# Fitting an antibody to a mixed surface on TsaE

A surface that mixes greasy side chains with lysines poses two problems at once. A binder must cover the hydrocarbon closely, yet compensate any charged or polar group it takes away from water. Here that surface belongs to the tRNA threonylcarbamoyladenosine biosynthesis protein TsaE from Chitinophagales, and the binder is an antibody Fv. Every structure and verdict below comes from computation, and no affinity has been measured.

Target sequence: MTKNFSLSSLERLPDLASEIFLFCPNKKIFALSGEMGSGKTTLIGALCRMLGVKDRVTSPTFPIVNEYYATGRISHIDLYRLNSISEVLNIGIEEYLAGNEYCFIEWPQLIKILLPSDTVFIKIECDKEKRKITITSS

Starting antibody: VH: DVQLQESGPGLVKPSQSLSLTCTVTGYSITSIDFWNWIRQFPGNELEWMGYIDFDGDTAYNPSLKSRISITRDTSKNQFFLQLNPVTTEDTATYYCARLEHGGRYLAYWGQGTLVTVSA VL: DIKMTQSPSLMSASPGEKVTMTCSASSSISYVYWYQQKPRSSPKPWIYLTSKLVSGVPARFSGSGSGTSYSLTISSMEAEDAATYYCQQILLKVLTFGAGTKLEIK

Residues are numbered sequentially along each chain, not by an antibody convention. Each variant is built on, and compared with, the working design, the most favorable one so far. At first this is the starting antibody, which the model cannot place reliably on the target.

## Light-chain Lys93 to Asn

Light-chain Lys93 lies in CDR-L3 and, without a reliable complex, has no assignable contacts. With Asn here, the antibody is a far better predicted binder and becomes the working design.

The complex is now well defined, with Asn93 against target Leu110. A short, neutral side chain probably suits this spot better than a long, charged one.

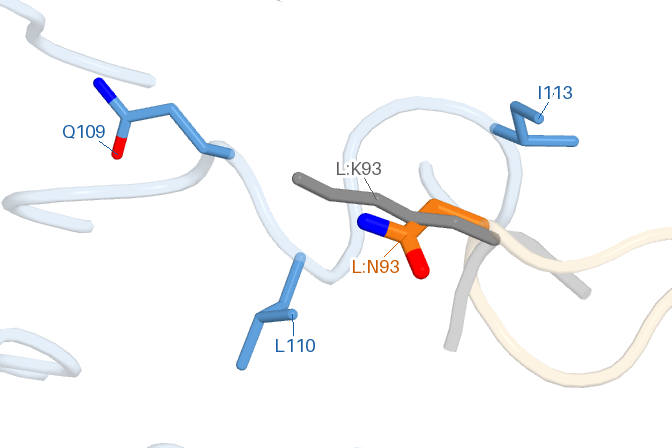
Light-chain Lys93 to Asn, with the old side chain in gray, the new in orange, and target Gln109, Leu110 and Ile113 in blue. Throughout, dashed lines are the polar contacts of just the one model drawn; the discussion ignores those that don't recur across predictions.

## Light-chain Asn93 to Phe

The same Asn93, resting on target Leu110, now becomes Phe. This change is predicted to be very harmful, and Asn stays.

The model again finds no dependable arrangement. Although a neighboring leucine might seem to invite an aromatic ring, there may be too little room.

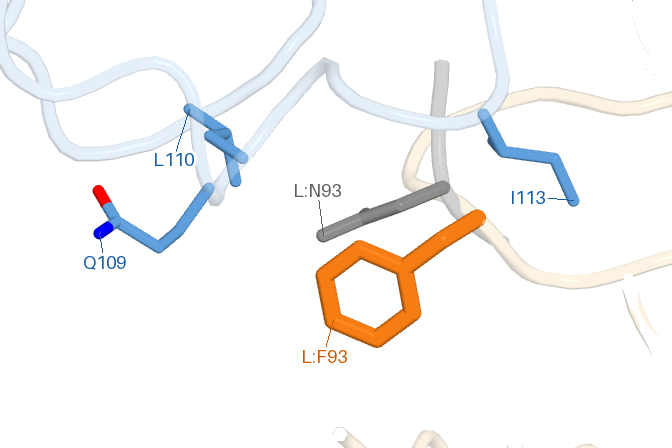
Light-chain Asn93 to Phe, beside target Gln109, Leu110 and Ile113.

## Heavy-chain Asp55 to Glu and Asp57 to Tyr

In CDR-H2, both aspartates form salt bridges with target Lys112. Asp55 also packs against target Lys123, with a backbone hydrogen bond between them, while Asp57 touches target Gln109. Together the changes are expected to enhance affinity, and both are carried forward.

Glu55 keeps the contacts of Asp55. Tyr57 gives up its salt bridge but lies against target Ser33, Gln109 and Lys123. Broader coverage and a longer acid could each help, and this variant cannot separate them.

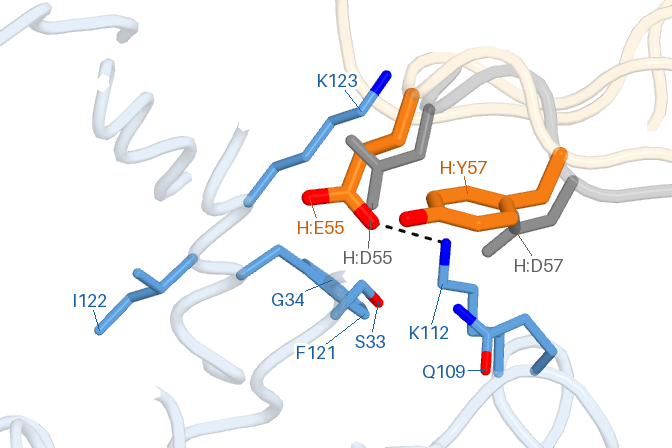
Heavy-chain Asp55 to Glu and Asp57 to Tyr, among target Ser33, Gln109, Lys112 and Lys123.

## Light-chain Ile90 to Lys

Ile90 in CDR-L3 contacts target Ile113. Replacing it with Lys gives a poorer predicted binder, so Ile remains.

Lys90 reaches both Ile113 and Leu114 of the target, but bringing a charge to this greasy patch probably costs more than the added contact repays.

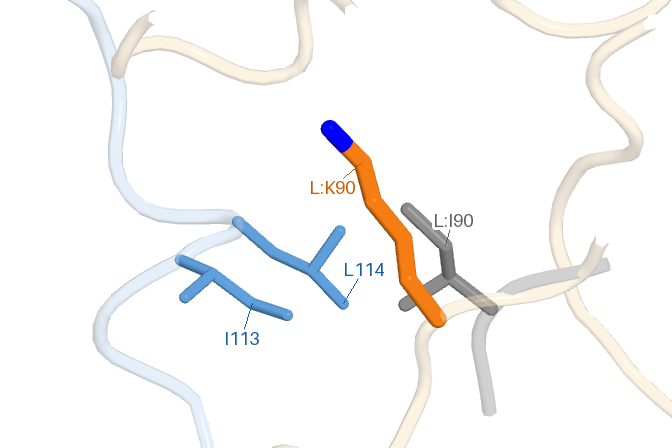
Light-chain Ile90 to Lys, near target Ile113 and Leu114.

## Heavy-chain Phe34 to Trp

Phe34 in CDR-H1 sits against target Lys112 and Ile113. Enlarging it to Trp is predicted to be harmless but brings no clear gain, and Phe is kept.

Trp34 touches the same residues. Nearby, heavy-chain His101 gains a hydrogen bond to the backbone of target Ile113, while heavy-chain Leu99 loses contact with that residue. These shifts may offset each other.

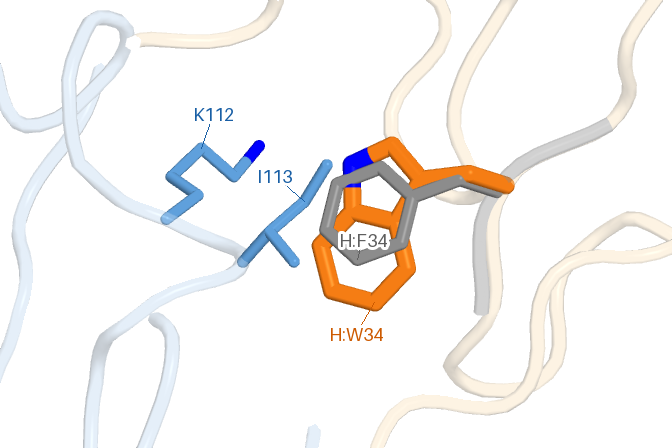
Heavy-chain Phe34 to Trp, next to target Lys112 and Ile113.

## Light-chain Leu92 to Gly

Leu92 in CDR-L3 nestles against target Ile85, Val88 and Leu110, and Gly removes its side chain altogether. The variant is a better predicted binder and takes over as the working design.

Gly92 only grazes target Ile85, Leu110, Ile113 and Leu114, so direct contacts do not explain the gain. Glycine may relieve crowding or let the loop adopt a more suitable backbone shape.

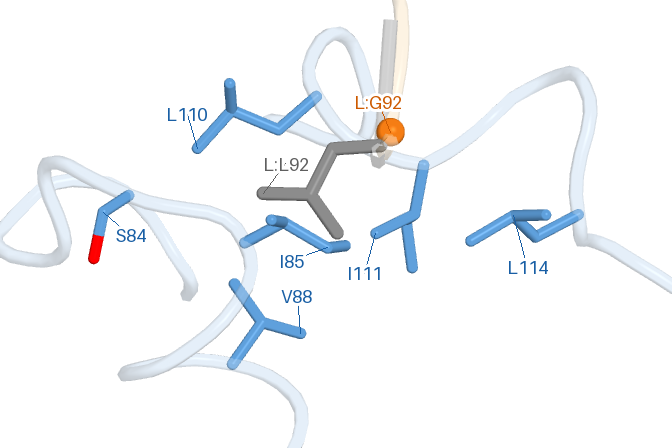
Light-chain Leu92 to Gly, facing target Ile85, Val88, Leu110 and Leu114.

## Heavy-chain His101 to Tyr

His101 in CDR-H3 hydrogen-bonds to the backbone of target Lys112 and Leu115 and touches Ile113, Ser117 and Phe121. Tyr leaves predicted affinity about the same, so His stays.

Tyr101 packs similarly and bonds to the target backbone at Leu115 and Pro116, while heavy-chain Ile32 loses touch with target Thr136 and Ser137. Either ring seems able to combine packing with hydrogen bonding.

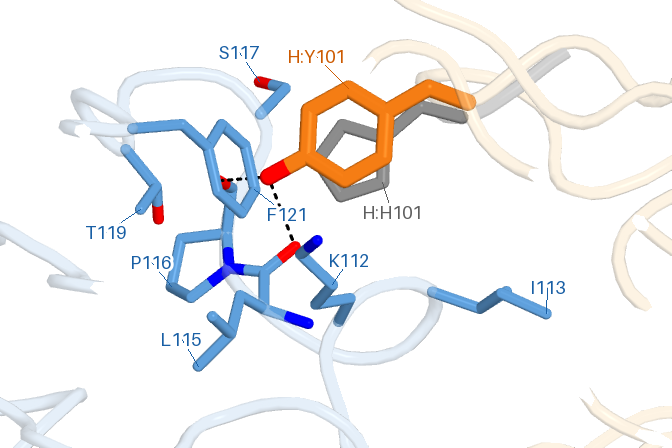
Heavy-chain His101 to Tyr, along target Lys112, Ile113, Leu115, Pro116, Ser117 and Phe121.

## Light-chain Leu91 to Thr

Leu91 in CDR-L3 leans on target Ile85. The smaller, more polar Thr is predicted to be harmless, though no improvement, and Leu is retained.

Thr91 still meets Ile85, suggesting that this contact does not need a large hydrophobe.

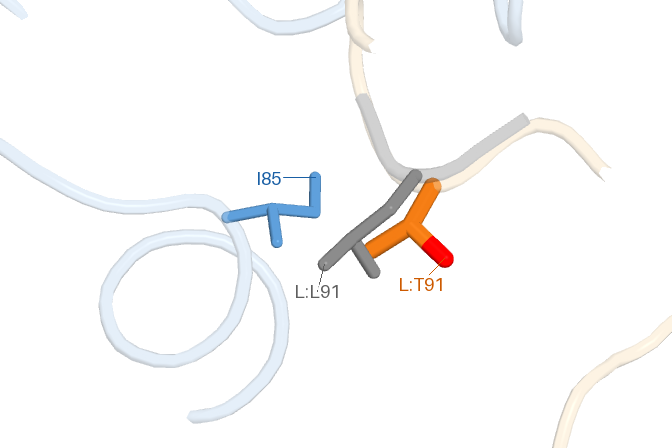
Light-chain Leu91 to Thr, beside target Ile85.

## Heavy-chain Glu55 to Leu

Glu55 pairs with target Lys112 and also contacts target Lys123. Substituting Leu is expected to reduce affinity sharply, and the change is dropped.

Leu55 preserves the packing and backbone hydrogen bond with Lys123 but cannot form the salt bridge. That points to the negative charge as an important contribution.

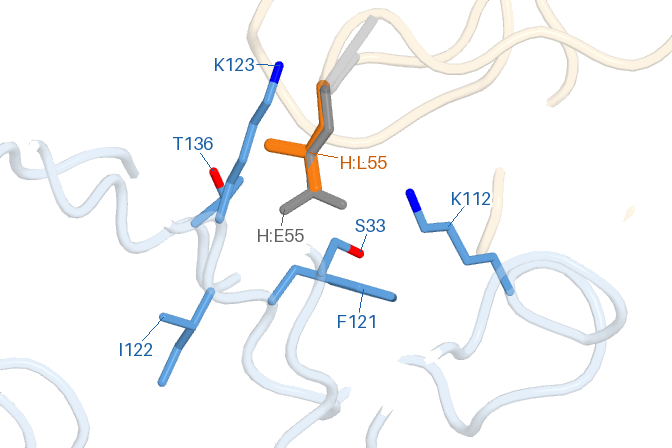
Heavy-chain Glu55 to Leu, near target Lys112 and Lys123.

## Heavy-chain Glu55 to Asp

Here Glu55, with its links to target Lys112 and Lys123, reverts to Asp while heavy-chain Tyr57 stays. The result is a poorer predicted binder, so Glu is kept.

Asp55 makes the same kinds of contact, salt bridge included, so the extra methylene of Glu may simply allow better geometry. This comparison credits Glu55 in its own right, but leaves the separate contribution of Tyr57 unknown.

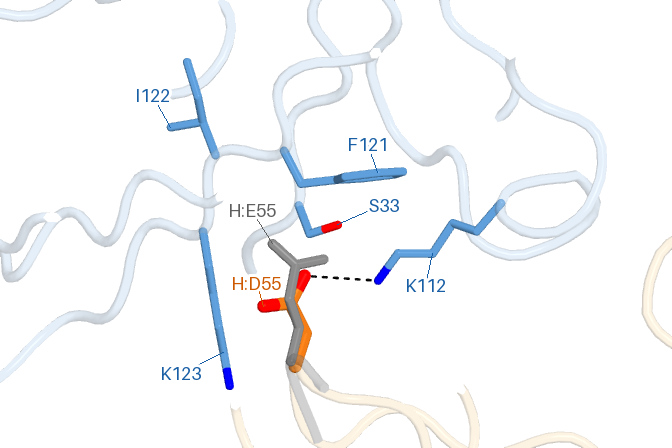
Heavy-chain Glu55 to Asp, with target Lys112 and Lys123.

## Light-chain Asn93 to Leu

Asn93, in contact with target Leu110, is exchanged for Leu, which is similar in shape but nonpolar. Predicted affinity falls steeply, and Asn remains.

Leu93 still touches Leu110, so that contact alone is not enough. Taken with Lys and Phe, this suggests a need for a compact, neutral, polar residue, perhaps to support the loop's shape.

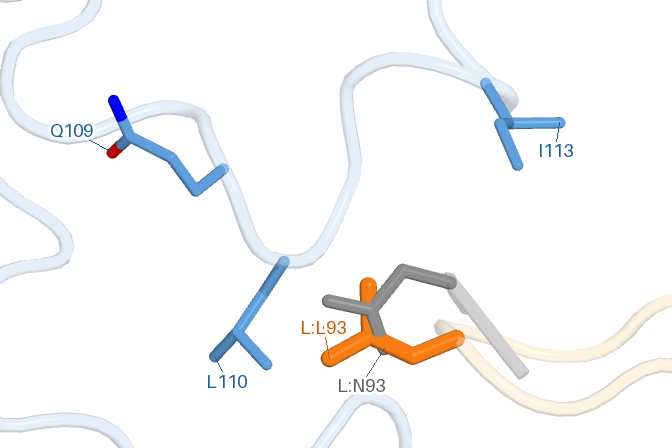
Light-chain Asn93 to Leu, by target Gln109, Leu110 and Ile113.

## Light-chain Gly92 to Ile

Gly92 only skims target Ile85, Leu110, Ile113 and Leu114. Putting Ile here is predicted to be very harmful, and Gly stays.

Ile92 packs against target Ile85, Val88 and Leu110, as Leu did. Heavy-chain His101, however, loses contact with target Ile113 and its backbone bonds to Lys112 and Leu115, bonding to Ser117 instead. Light-chain Asn93 gains a bond to the backbone of target Gln109. Bulk here appears to shift the wider interface unfavorably.

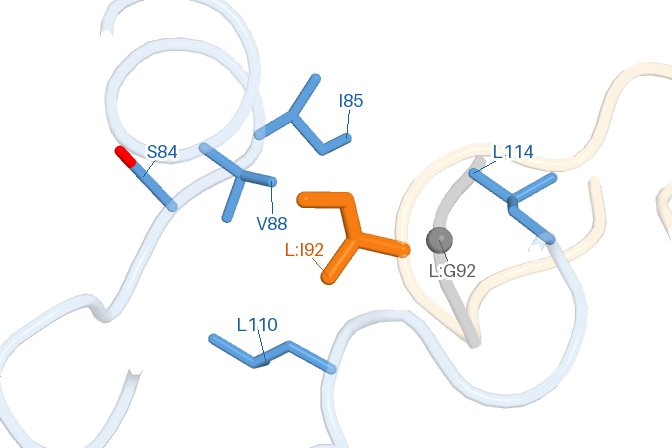
Light-chain Gly92 to Ile, facing target Ile85, Val88 and Leu110.

## Heavy-chain Gly56 to Glu

Gly56 in CDR-H2 has no persistent contact with the target. Changing it to Glu is expected to reduce affinity, so Gly is retained.

Glu56 brushes target Lys123 without forming a salt bridge. CDR-H3 also rearranges, gaining backbone bonds to target Ile113 and Ser117 while heavy-chain His101 loses its bond to Lys112 and its packing on Ile113. Glycine may permit a turn that Glu strains.

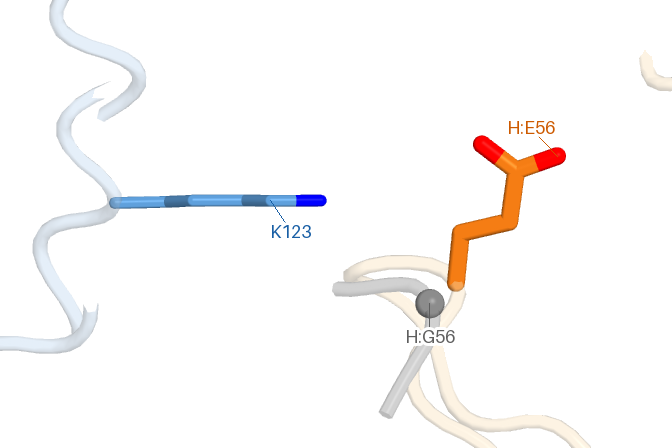
Heavy-chain Gly56 to Glu, near target Lys123.

## Heavy-chain Ile32 to Gln and Phe54 to Ile

Ile32 in CDR-H1 and Phe54 in CDR-H2 both cover target Phe121 and Thr136, and Ile32 extends to Ser137 and Ser138. The double variant is a far poorer predicted binder, and neither change is kept.

No reliable complex emerges. Weaker hydrophobic cover over the target's strands is a plausible cause, but the blame cannot be divided between the changes.

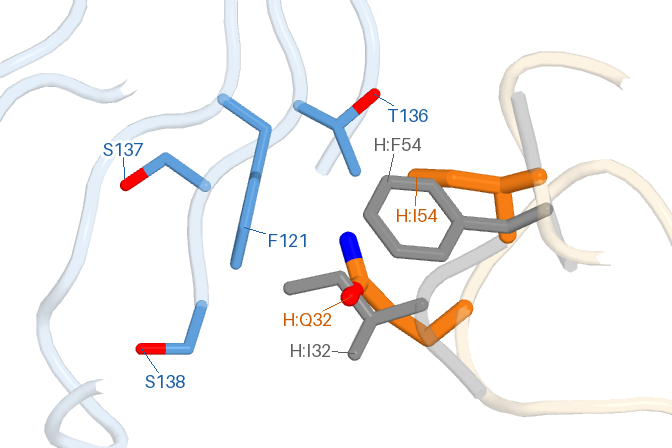
Heavy-chain Ile32 to Gln and Phe54 to Ile, laid onto the working design's pose beside target Phe121, Thr136, Ser137 and Ser138.

## Heavy-chain Ile32 to Thr

Ile32 alone now changes, at its seat on target Phe121, Thr136, Ser137 and Ser138. Thr is expected to reduce affinity greatly, so Ile stays.

Thr32 loses Phe121 and makes only glancing contact with Thr136 and Ser138. The hydrogen bonds of CDR-H3 reshuffle, and heavy-chain Tyr57 leaves target Gln109. The hydrocarbon of Ile probably helps seat the whole heavy chain.

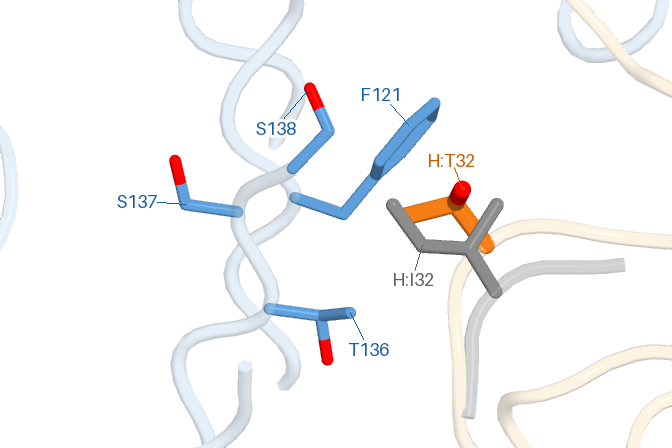
Heavy-chain Ile32 to Thr, against target Phe121, Thr136, Ser137 and Ser138.

## Heavy-chain Phe54 to Val

Phe54, lying on target Phe121 and Thr136, is shortened to Val. The change is predicted to be severely harmful, and Phe remains.

The model can no longer place the antibody with confidence. Val is hydrophobic too, so the size or flat aromatic face of Phe is probably what matters.

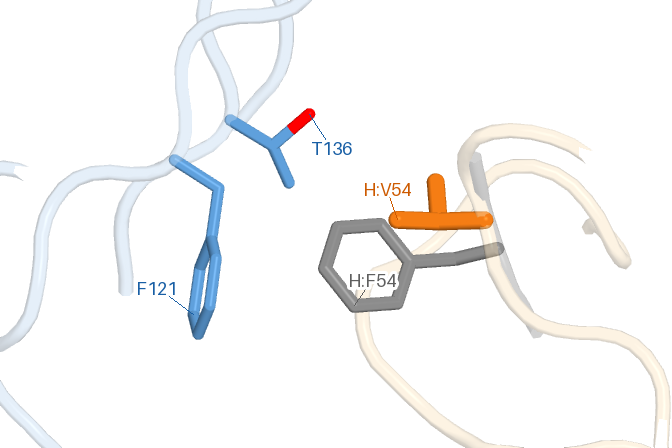
Heavy-chain Phe54 to Val, laid onto the working design's pose near target Phe121 and Thr136.

## The resulting design

The best design overall carries light-chain Lys93 to Asn and Leu92 to Gly, with heavy-chain Asp55 to Glu and Asp57 to Tyr. It is a far better predicted binder than the starting antibody, with a confidently modelled interface.

Final antibody: VH: DVQLQESGPGLVKPSQSLSLTCTVTGYSITSIDFWNWIRQFPGNELEWMGYIDFEGYTAYNPSLKSRISITRDTSKNQFFLQLNPVTTEDTATYYCARLEHGGRYLAYWGQGTLVTVSA VL: DIKMTQSPSLMSASPGEKVTMTCSASSSISYVYWYQQKPRSSPKPWIYLTSKLVSGVPARFSGSGSGTSYSLTISSMEAEDAATYYCQQILGNVLTFGAGTKLEIK

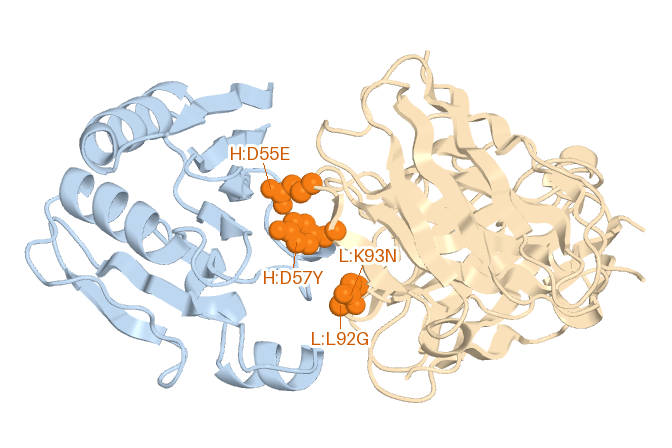
The whole final complex, with the target in pale blue, the antibody in pale orange and side chains that differ from the start as orange spheres.

## What this target asks of a binder

The predictions favor substantial hydrophobic cover over target Phe121 and Thr136, supplied by heavy-chain Ile32 and the aromatic Phe54. At target Lys112 they favor an acid, with Glu preferred to Asp at heavy-chain 55. Heavy-chain Asp53 adds another salt bridge and Tyr57 spreads across target Ser33, Gln109 and Lys123, though neither is tested alone.

Around target Ile113, the models favor nonpolar light-chain Ile90 and accept Phe or Trp at heavy-chain 34. Heavy-chain 101 takes His or Tyr, rings that can also bond to the target backbone. Near target Ile85 and Leu110, the preference is for a compact CDR-L3, with Gly92 and Asn93, while light-chain 91 tolerates Leu or Thr.

The predictions argue against bulk at light-chain 92, large or greasy residues at light-chain 93, and Lys at light-chain 90. In the heavy chain, they disfavor shrinking Ile32 or Phe54, removing the charge at 55, and replacing Gly56 with Glu.